A tryptophan in a loop of FliW, a flagellar assembly factor from Paenibacillus, lay against a phenylalanine and a leucine of the 74-residue minibinder studied here. All structures and binding effects described below were predicted by computation, and none was measured.

Target sequence: MTQDRVPQEITLETNAPAYFFSKGLPGFEQLKEFSLKEHNDIFSLLSAADQPEVTFITVNPFDFVPDYEFILPEDTIHELGVKDEKQVSVRCIVTWHSDRSKVSVNLLAPLIFNTVDRKGKQIVLQNTTYTTKHPLWTDSPKTDEGGDS

Starting binder: MIRLSPEAQGLSRKERRRKRRLLRRYERKVEKFYKSNGLDGEIDFANMSQEEFEKYKPKYTKFLKKLLKVLENN

That tryptophan was the target's W96, and it met the binder's second helix. The binder's first helix ran past target I42 and W137, while its N-terminal loop paired backbone to backbone with target F70 and L72. Each step made one edit to the parent, the best design up to that point.

## Step 1: N47Q

In the N47Q variant, the predicted interaction with the target was preserved. Position 47 lay in the loop between the binder's helices, where neither asparagine nor the longer glutamine made a steady target contact. The parent was kept.

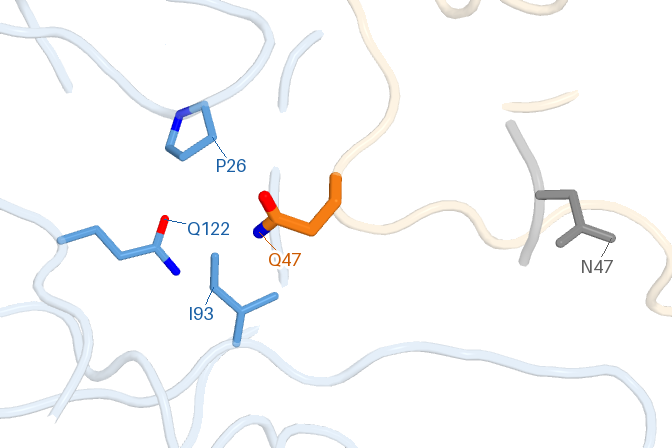
N47Q near target P26, I93 and Q122, with the old binder overlaid on the new pose, the old side chain gray, the new one orange and target residues blue. Here and below, any dashes link polar atoms that lie close in one sampled model; the text counts only contacts that most of the models share.

## Step 2: L64N

With L64N in place, predicted binding fell, and the edit was dropped. The leucine, in the second helix, had packed against target L12, T55 and I57. Asparagine gave up this packing for a hydrogen bond to the backbone of T55, and binder K65 and L68 lost touch with target I10. A polar amide was probably a poor substitute for hydrocarbon on this largely nonpolar surface.

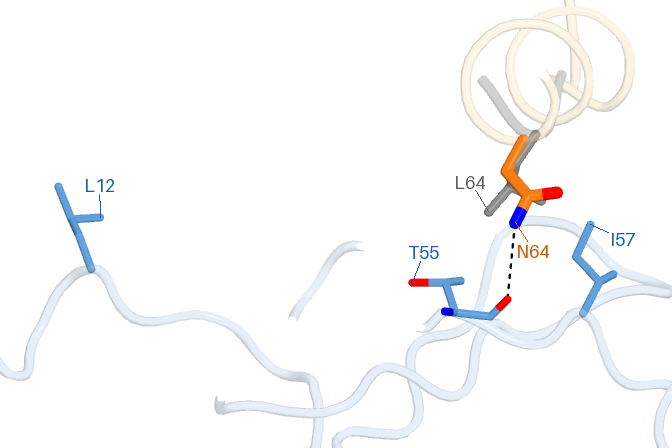
L64N beside target L12, T55 and I57.

## Step 3: A46F

A46F rendered the binder neither more nor less potent in the prediction. The alanine, in the connecting loop, had no lasting contact, whereas phenylalanine reached target P26. A salt bridge also appeared between binder E42 and target K133. Aromatic rings often stack well on proline, but the new contacts brought no evident benefit, and the parent stayed.

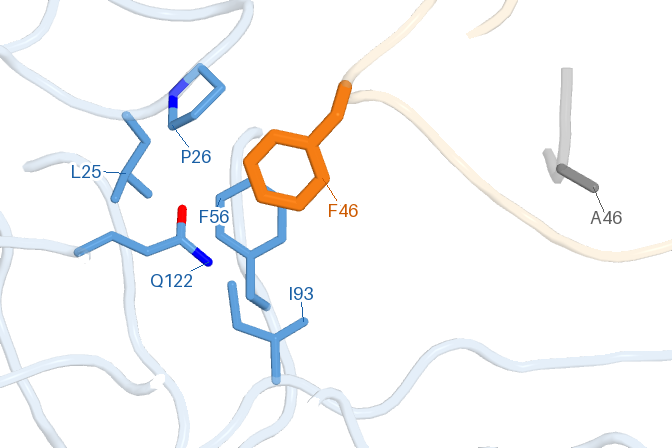
A46F, with the old binder overlaid on the new pose, near target L25, P26, F56, I93 and Q122.

## Step 4: D44T

The next edit, D44T, did not change computed binding. The loop aspartate had no steady partner, and threonine only grazed target T95. The bridge from binder E42 to target K133 appeared again, while binder L67 lost contact with target I57. The negative charge at 44 seemed dispensable, but the edit was not retained.

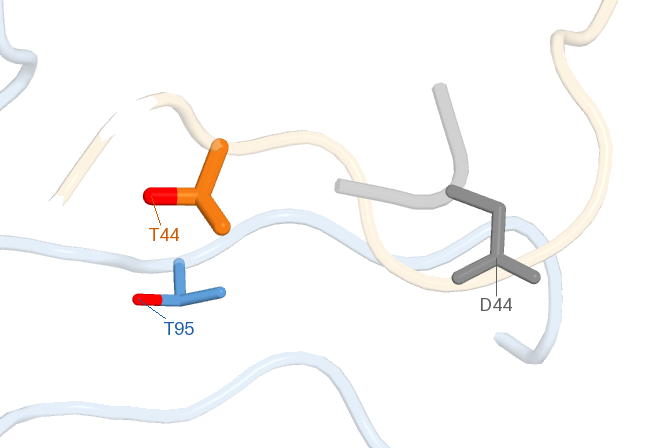
D44T near target T95, with the old binder overlaid on the new pose.

## Step 5: Q9E

Q9E left the modelled binder no more or less sticky toward the target. In the N-terminal loop, glutamate rested on target F62 as glutamine had, and added a hydrogen bond to target N60. Such a bond may only replace one made with water, which could explain the lack of gain. The parent was unchanged.

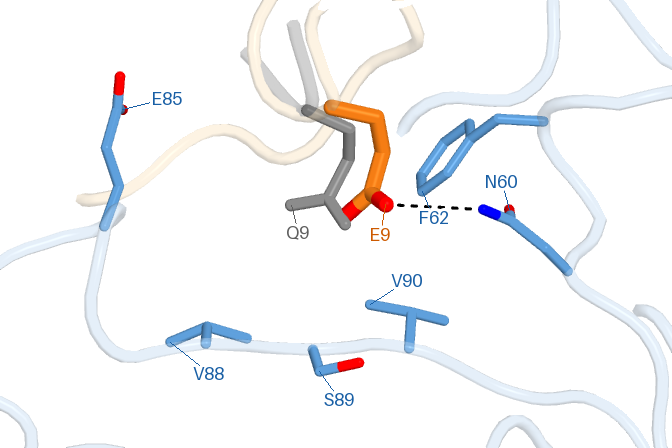
Q9E with target N60, F62, E85, V88, S89 and V90.

## Step 6: F45I

Predicted binding after F45I was stronger, and this variant became the parent. The phenylalanine, in the connecting loop, had made no steady target contact, but isoleucine packed against target F28, V54 and F56. The smaller, branched side chain apparently fitted a hydrophobic patch on which the ring had not settled.

Other contacts shifted too. Binder V30 met target W96, binder R20 bonded to the backbone of target F64, and binder E42 bridged to target K133, while binder L64 and K65 left target L12. The V30 and E42 contacts had appeared earlier without improvement, so the isoleucine's own packing was the likelier cause.

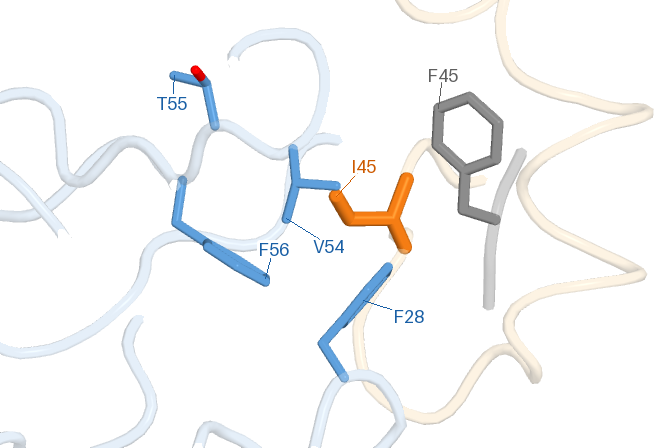
F45I, with the old binder overlaid on the new pose, beside target F28, V54, T55 and F56.

## Step 7: L22E

In the L22E variant, the computed interaction held steady. Leucine in the first helix had lain against target D41 and I42. Glutamate kept the I42 contact but placed a negative charge near D41. The expected repulsion carried no visible cost, perhaps because water screened it. The parent carrying F45I remained.

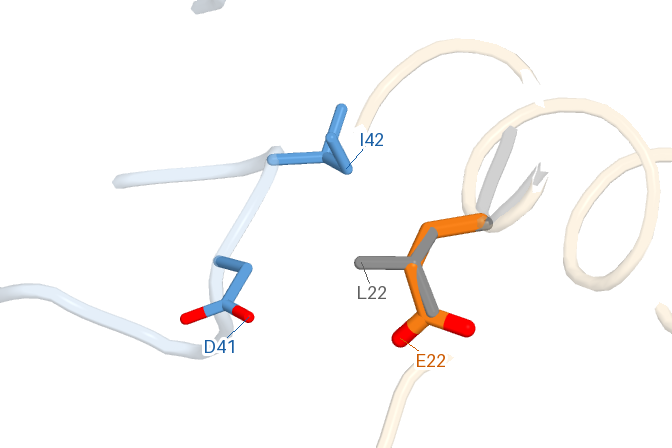
L22E beside target D41 and I42.

## Step 8: L11H

With L11H in place, predicted binding stayed level. The leucine of the N-terminal loop had packed on target F62. Histidine did the same, touched target D63, and formed hydrogen bonds to target N60 and D63. As in step 5, extra polar contacts around F62 brought no advantage, and the edit was set aside.

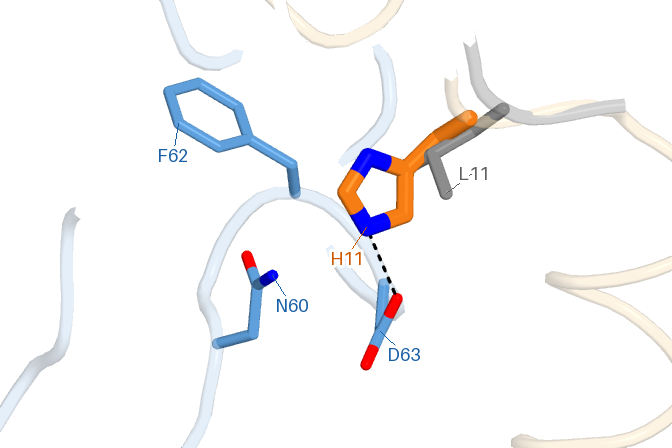
L11H with target N60, F62 and D63.

## Step 9: L64V

L64V left the binder's predicted potency about the same, so leucine was kept. In this parent, the leucine touched target T55 and I57, whereas the shorter valine made no steady contact. The contacts alone did not explain why valine was tolerated when asparagine had not been. Possibly a nonpolar side chain of moderate size sufficed even without close packing.

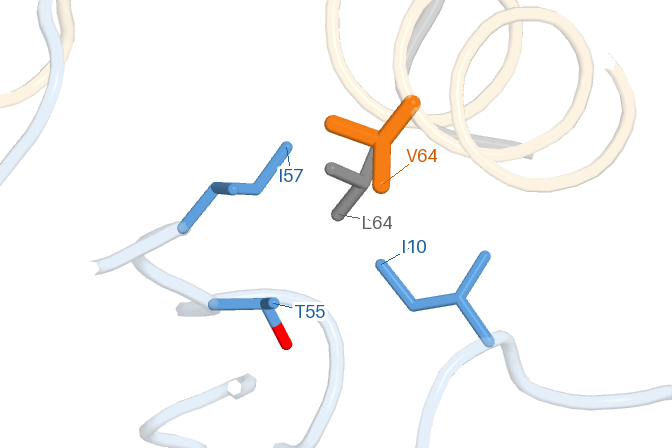
L64V near target I10, T55 and I57.

## Step 10: L22I

L22I made no appreciable difference to modelled binding and was not adopted. Isoleucine kept the contact with target I42 and lost the one with D41. Leucine, glutamate and isoleucine had now all reached I42 with similar results, which suggested that this first-helix position was undemanding.

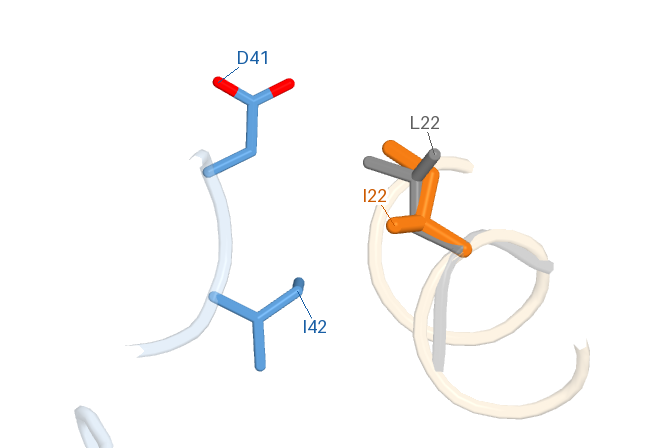
L22I beside target D41 and I42.

## Step 11: Y34F

Y34F made the binder stickier toward the target in the prediction, and it joined F45I in the new parent. The tyrosine, in the first helix, had packed against target H97 and S98 and hydrogen-bonded to the backbone of H97. Phenylalanine kept the packing without the bond, and no new contact accounted for the gain. One possibility is that the hydroxyl cost more to strip of water than its bond repaid.

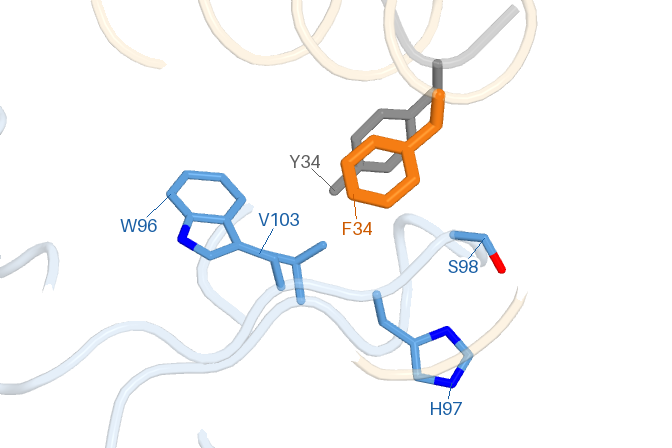
Y34F with target W96, H97, S98 and V103.

## Step 12: R24K

Computed binding after R24K was the same. In this parent, the first-helix arginine had no steady partner, and lysine merely brushed target W137, T138 and D139. The backbone of binder L23 gained a hydrogen bond to W137, while binder Y26 lost its packing on target I42. The exchange conserved the positive charge and was not carried forward.

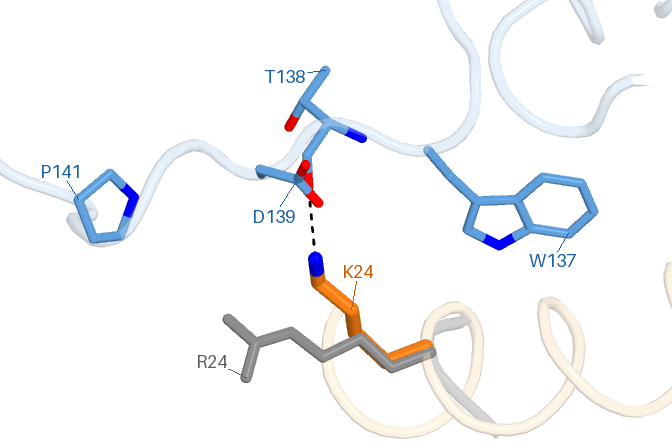
R24K near target W137, T138, D139 and P141.

## Step 13: M1Q

In the M1Q variant, the modelled interaction was maintained. Methionine and glutamine both lay against target I71 at the binder's N-terminus. Their similar length may have let either rest there despite the difference in polarity. The parent kept its methionine.

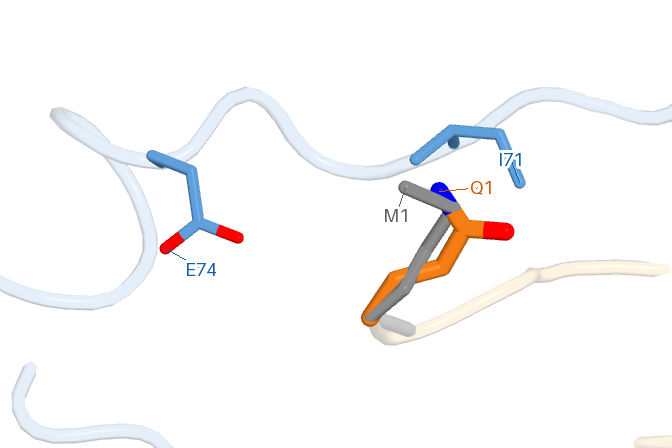
M1Q near target I71 and E74.

## Step 14: F34N

With F34N in place, predicted binding declined, and phenylalanine was retained. The ring had packed against target H97 and S98. Asparagine hydrogen-bonded to the backbone of both but packed only on S98. Farther away, binder I45 lost target V54, and binder L67 and L68 lost target I57.

Both residues that bonded to this backbone, tyrosine and asparagine, thus fared worse than phenylalanine. The site appeared to reward a broad nonpolar face more than hydrogen bonding.

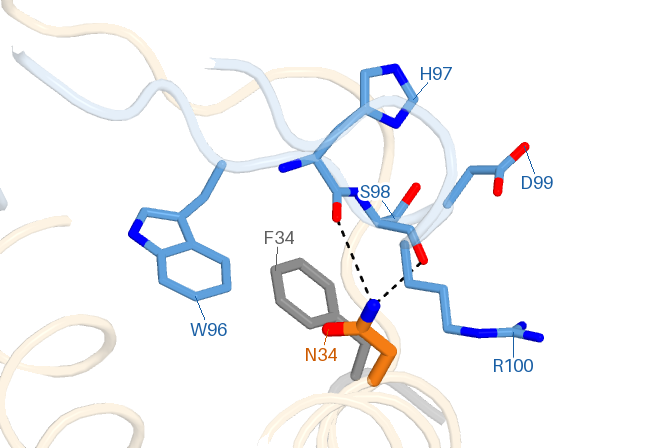
F34N with target W96, H97, S98, D99 and R100.

## Step 15: A8L

A8L rendered the binder no more potent and no less, as computed. Alanine in the N-terminal loop had scarcely reached target E85. Leucine packed against it, while binder L11 lost its contact with target F62. A charged glutamate offers a leucine little hydrophobic surface, which may be why the added bulk earned nothing. The parent stayed.

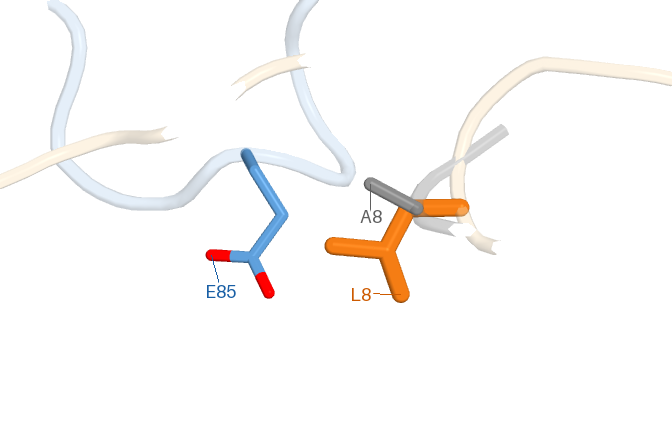
A8L beside target E85.

## Step 16: L64G

L64G greatly weakened predicted binding and was rejected. Glycine made none of the leucine's contacts with target T55 and I57. Binder Y60 also lost its hydrogen bond to the T55 backbone, and binder I45 parted from target V54.

Valine had also lacked steady contact without such a penalty, so the missing leucine contacts could not be the whole explanation. Glycine leaves a larger void and tends to destabilize helices, and either effect could have unsettled the neighboring interface.

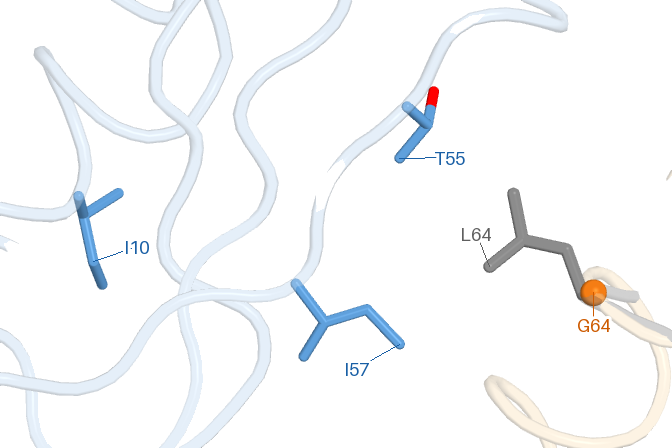
L64G near target I10, T55 and I57.

## Step 17: R3H

After R3H, the binder was predicted to be just as sticky as the parent, which was kept. Arginine in the N-terminal loop had formed a salt bridge with target E69 and packed on I71. Histidine instead touched and hydrogen-bonded to E69. The full positive charge seemed unnecessary, perhaps because the flanking binder residues I2 and L4 held this segment through their backbones.

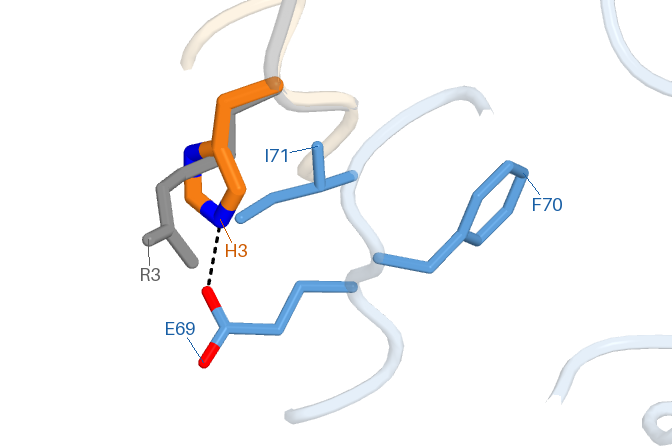
R3H with target E69, F70 and I71.

## Step 18: R16N

Modelled binding after R16N was unchanged, and the edit was not taken up. The first-helix arginine had leaned on target D63 without a salt bridge, and the shorter asparagine only skimmed target F62 and D63. The arginine's contact appeared to contribute little.

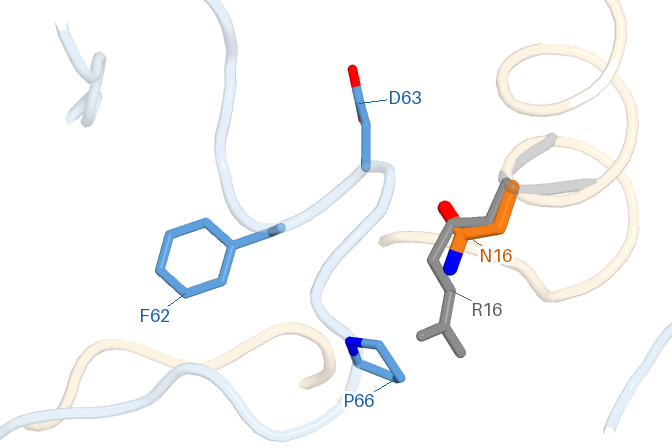
R16N near target F62, D63 and P66.

## Step 19: F53S

In the F53S variant, the predicted interaction was weakened, so the parent stood. The phenylalanine, in the second helix, had packed against target F28, E53 and V54, while serine made no steady contact. Binder E54 also lost its hydrogen bond to target Q51. New contacts elsewhere, including a salt bridge from binder K57 to target E53, did not compensate. Removing the ring probably uncovered part of the hydrophobic patch shared with binder I45.

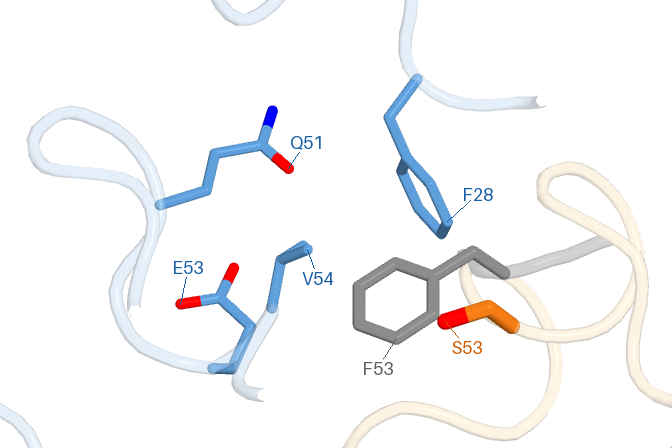
F53S near target F28, Q51, E53 and V54.

## What the target asked of a binder

The best design carried Y34F+F45I. It was predicted to bind better than the starting design, and its interface was modelled with confidence.

Final binder: MIRLSPEAQGLSRKERRRKRRLLRRYERKVEKFFKSNGLDGEIDIANMSQEEFEKYKPKYTKFLKKLLKVLENN

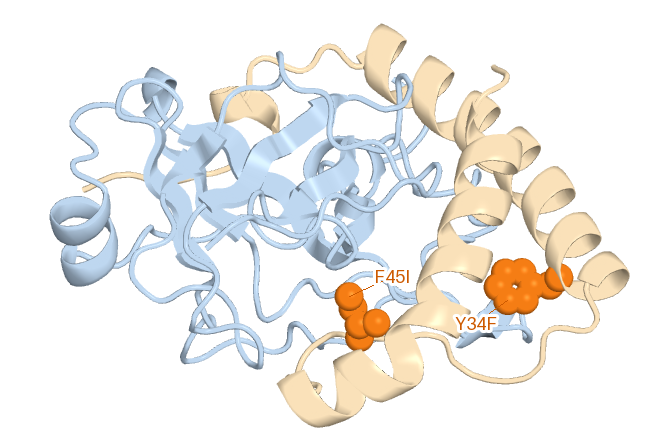
The final complex, with the target pale blue, the binder pale orange and the side chains that differ from the start shown as orange spheres.

The predictions favored well-fitted nonpolar side chains at four binder positions. The target patch of F28, V54 and F56 preferred isoleucine to phenylalanine at 45, with a large ring at 53 alongside. Target H97 and S98 were best served by phenylalanine at 34. Beside target T55 and I57, position 64 accepted leucine or valine.

Other contacts in the final model were never tested by an edit. Binder V30, F63, L67 and L71 gathered around target W96, and binder I43 paired with its backbone. Binder I2 and L4 paired with target L72 and F70, while binder R18, K19 and E27 formed salt bridges with target D41, D63 and R100, respectively.

The predictions argued against asparagine at 34 or 64, serine at 53 and, most strongly, glycine at 64. Edits at binder positions 1, 3, 8, 9, 11, 16, 22, 24, 44, 46 and 47 made little difference, even when they added hydrogen bonds or packing. Overall, the models favored covering the target's hydrophobic surfaces with side chains of suitable shape over trading that cover for polar bonds.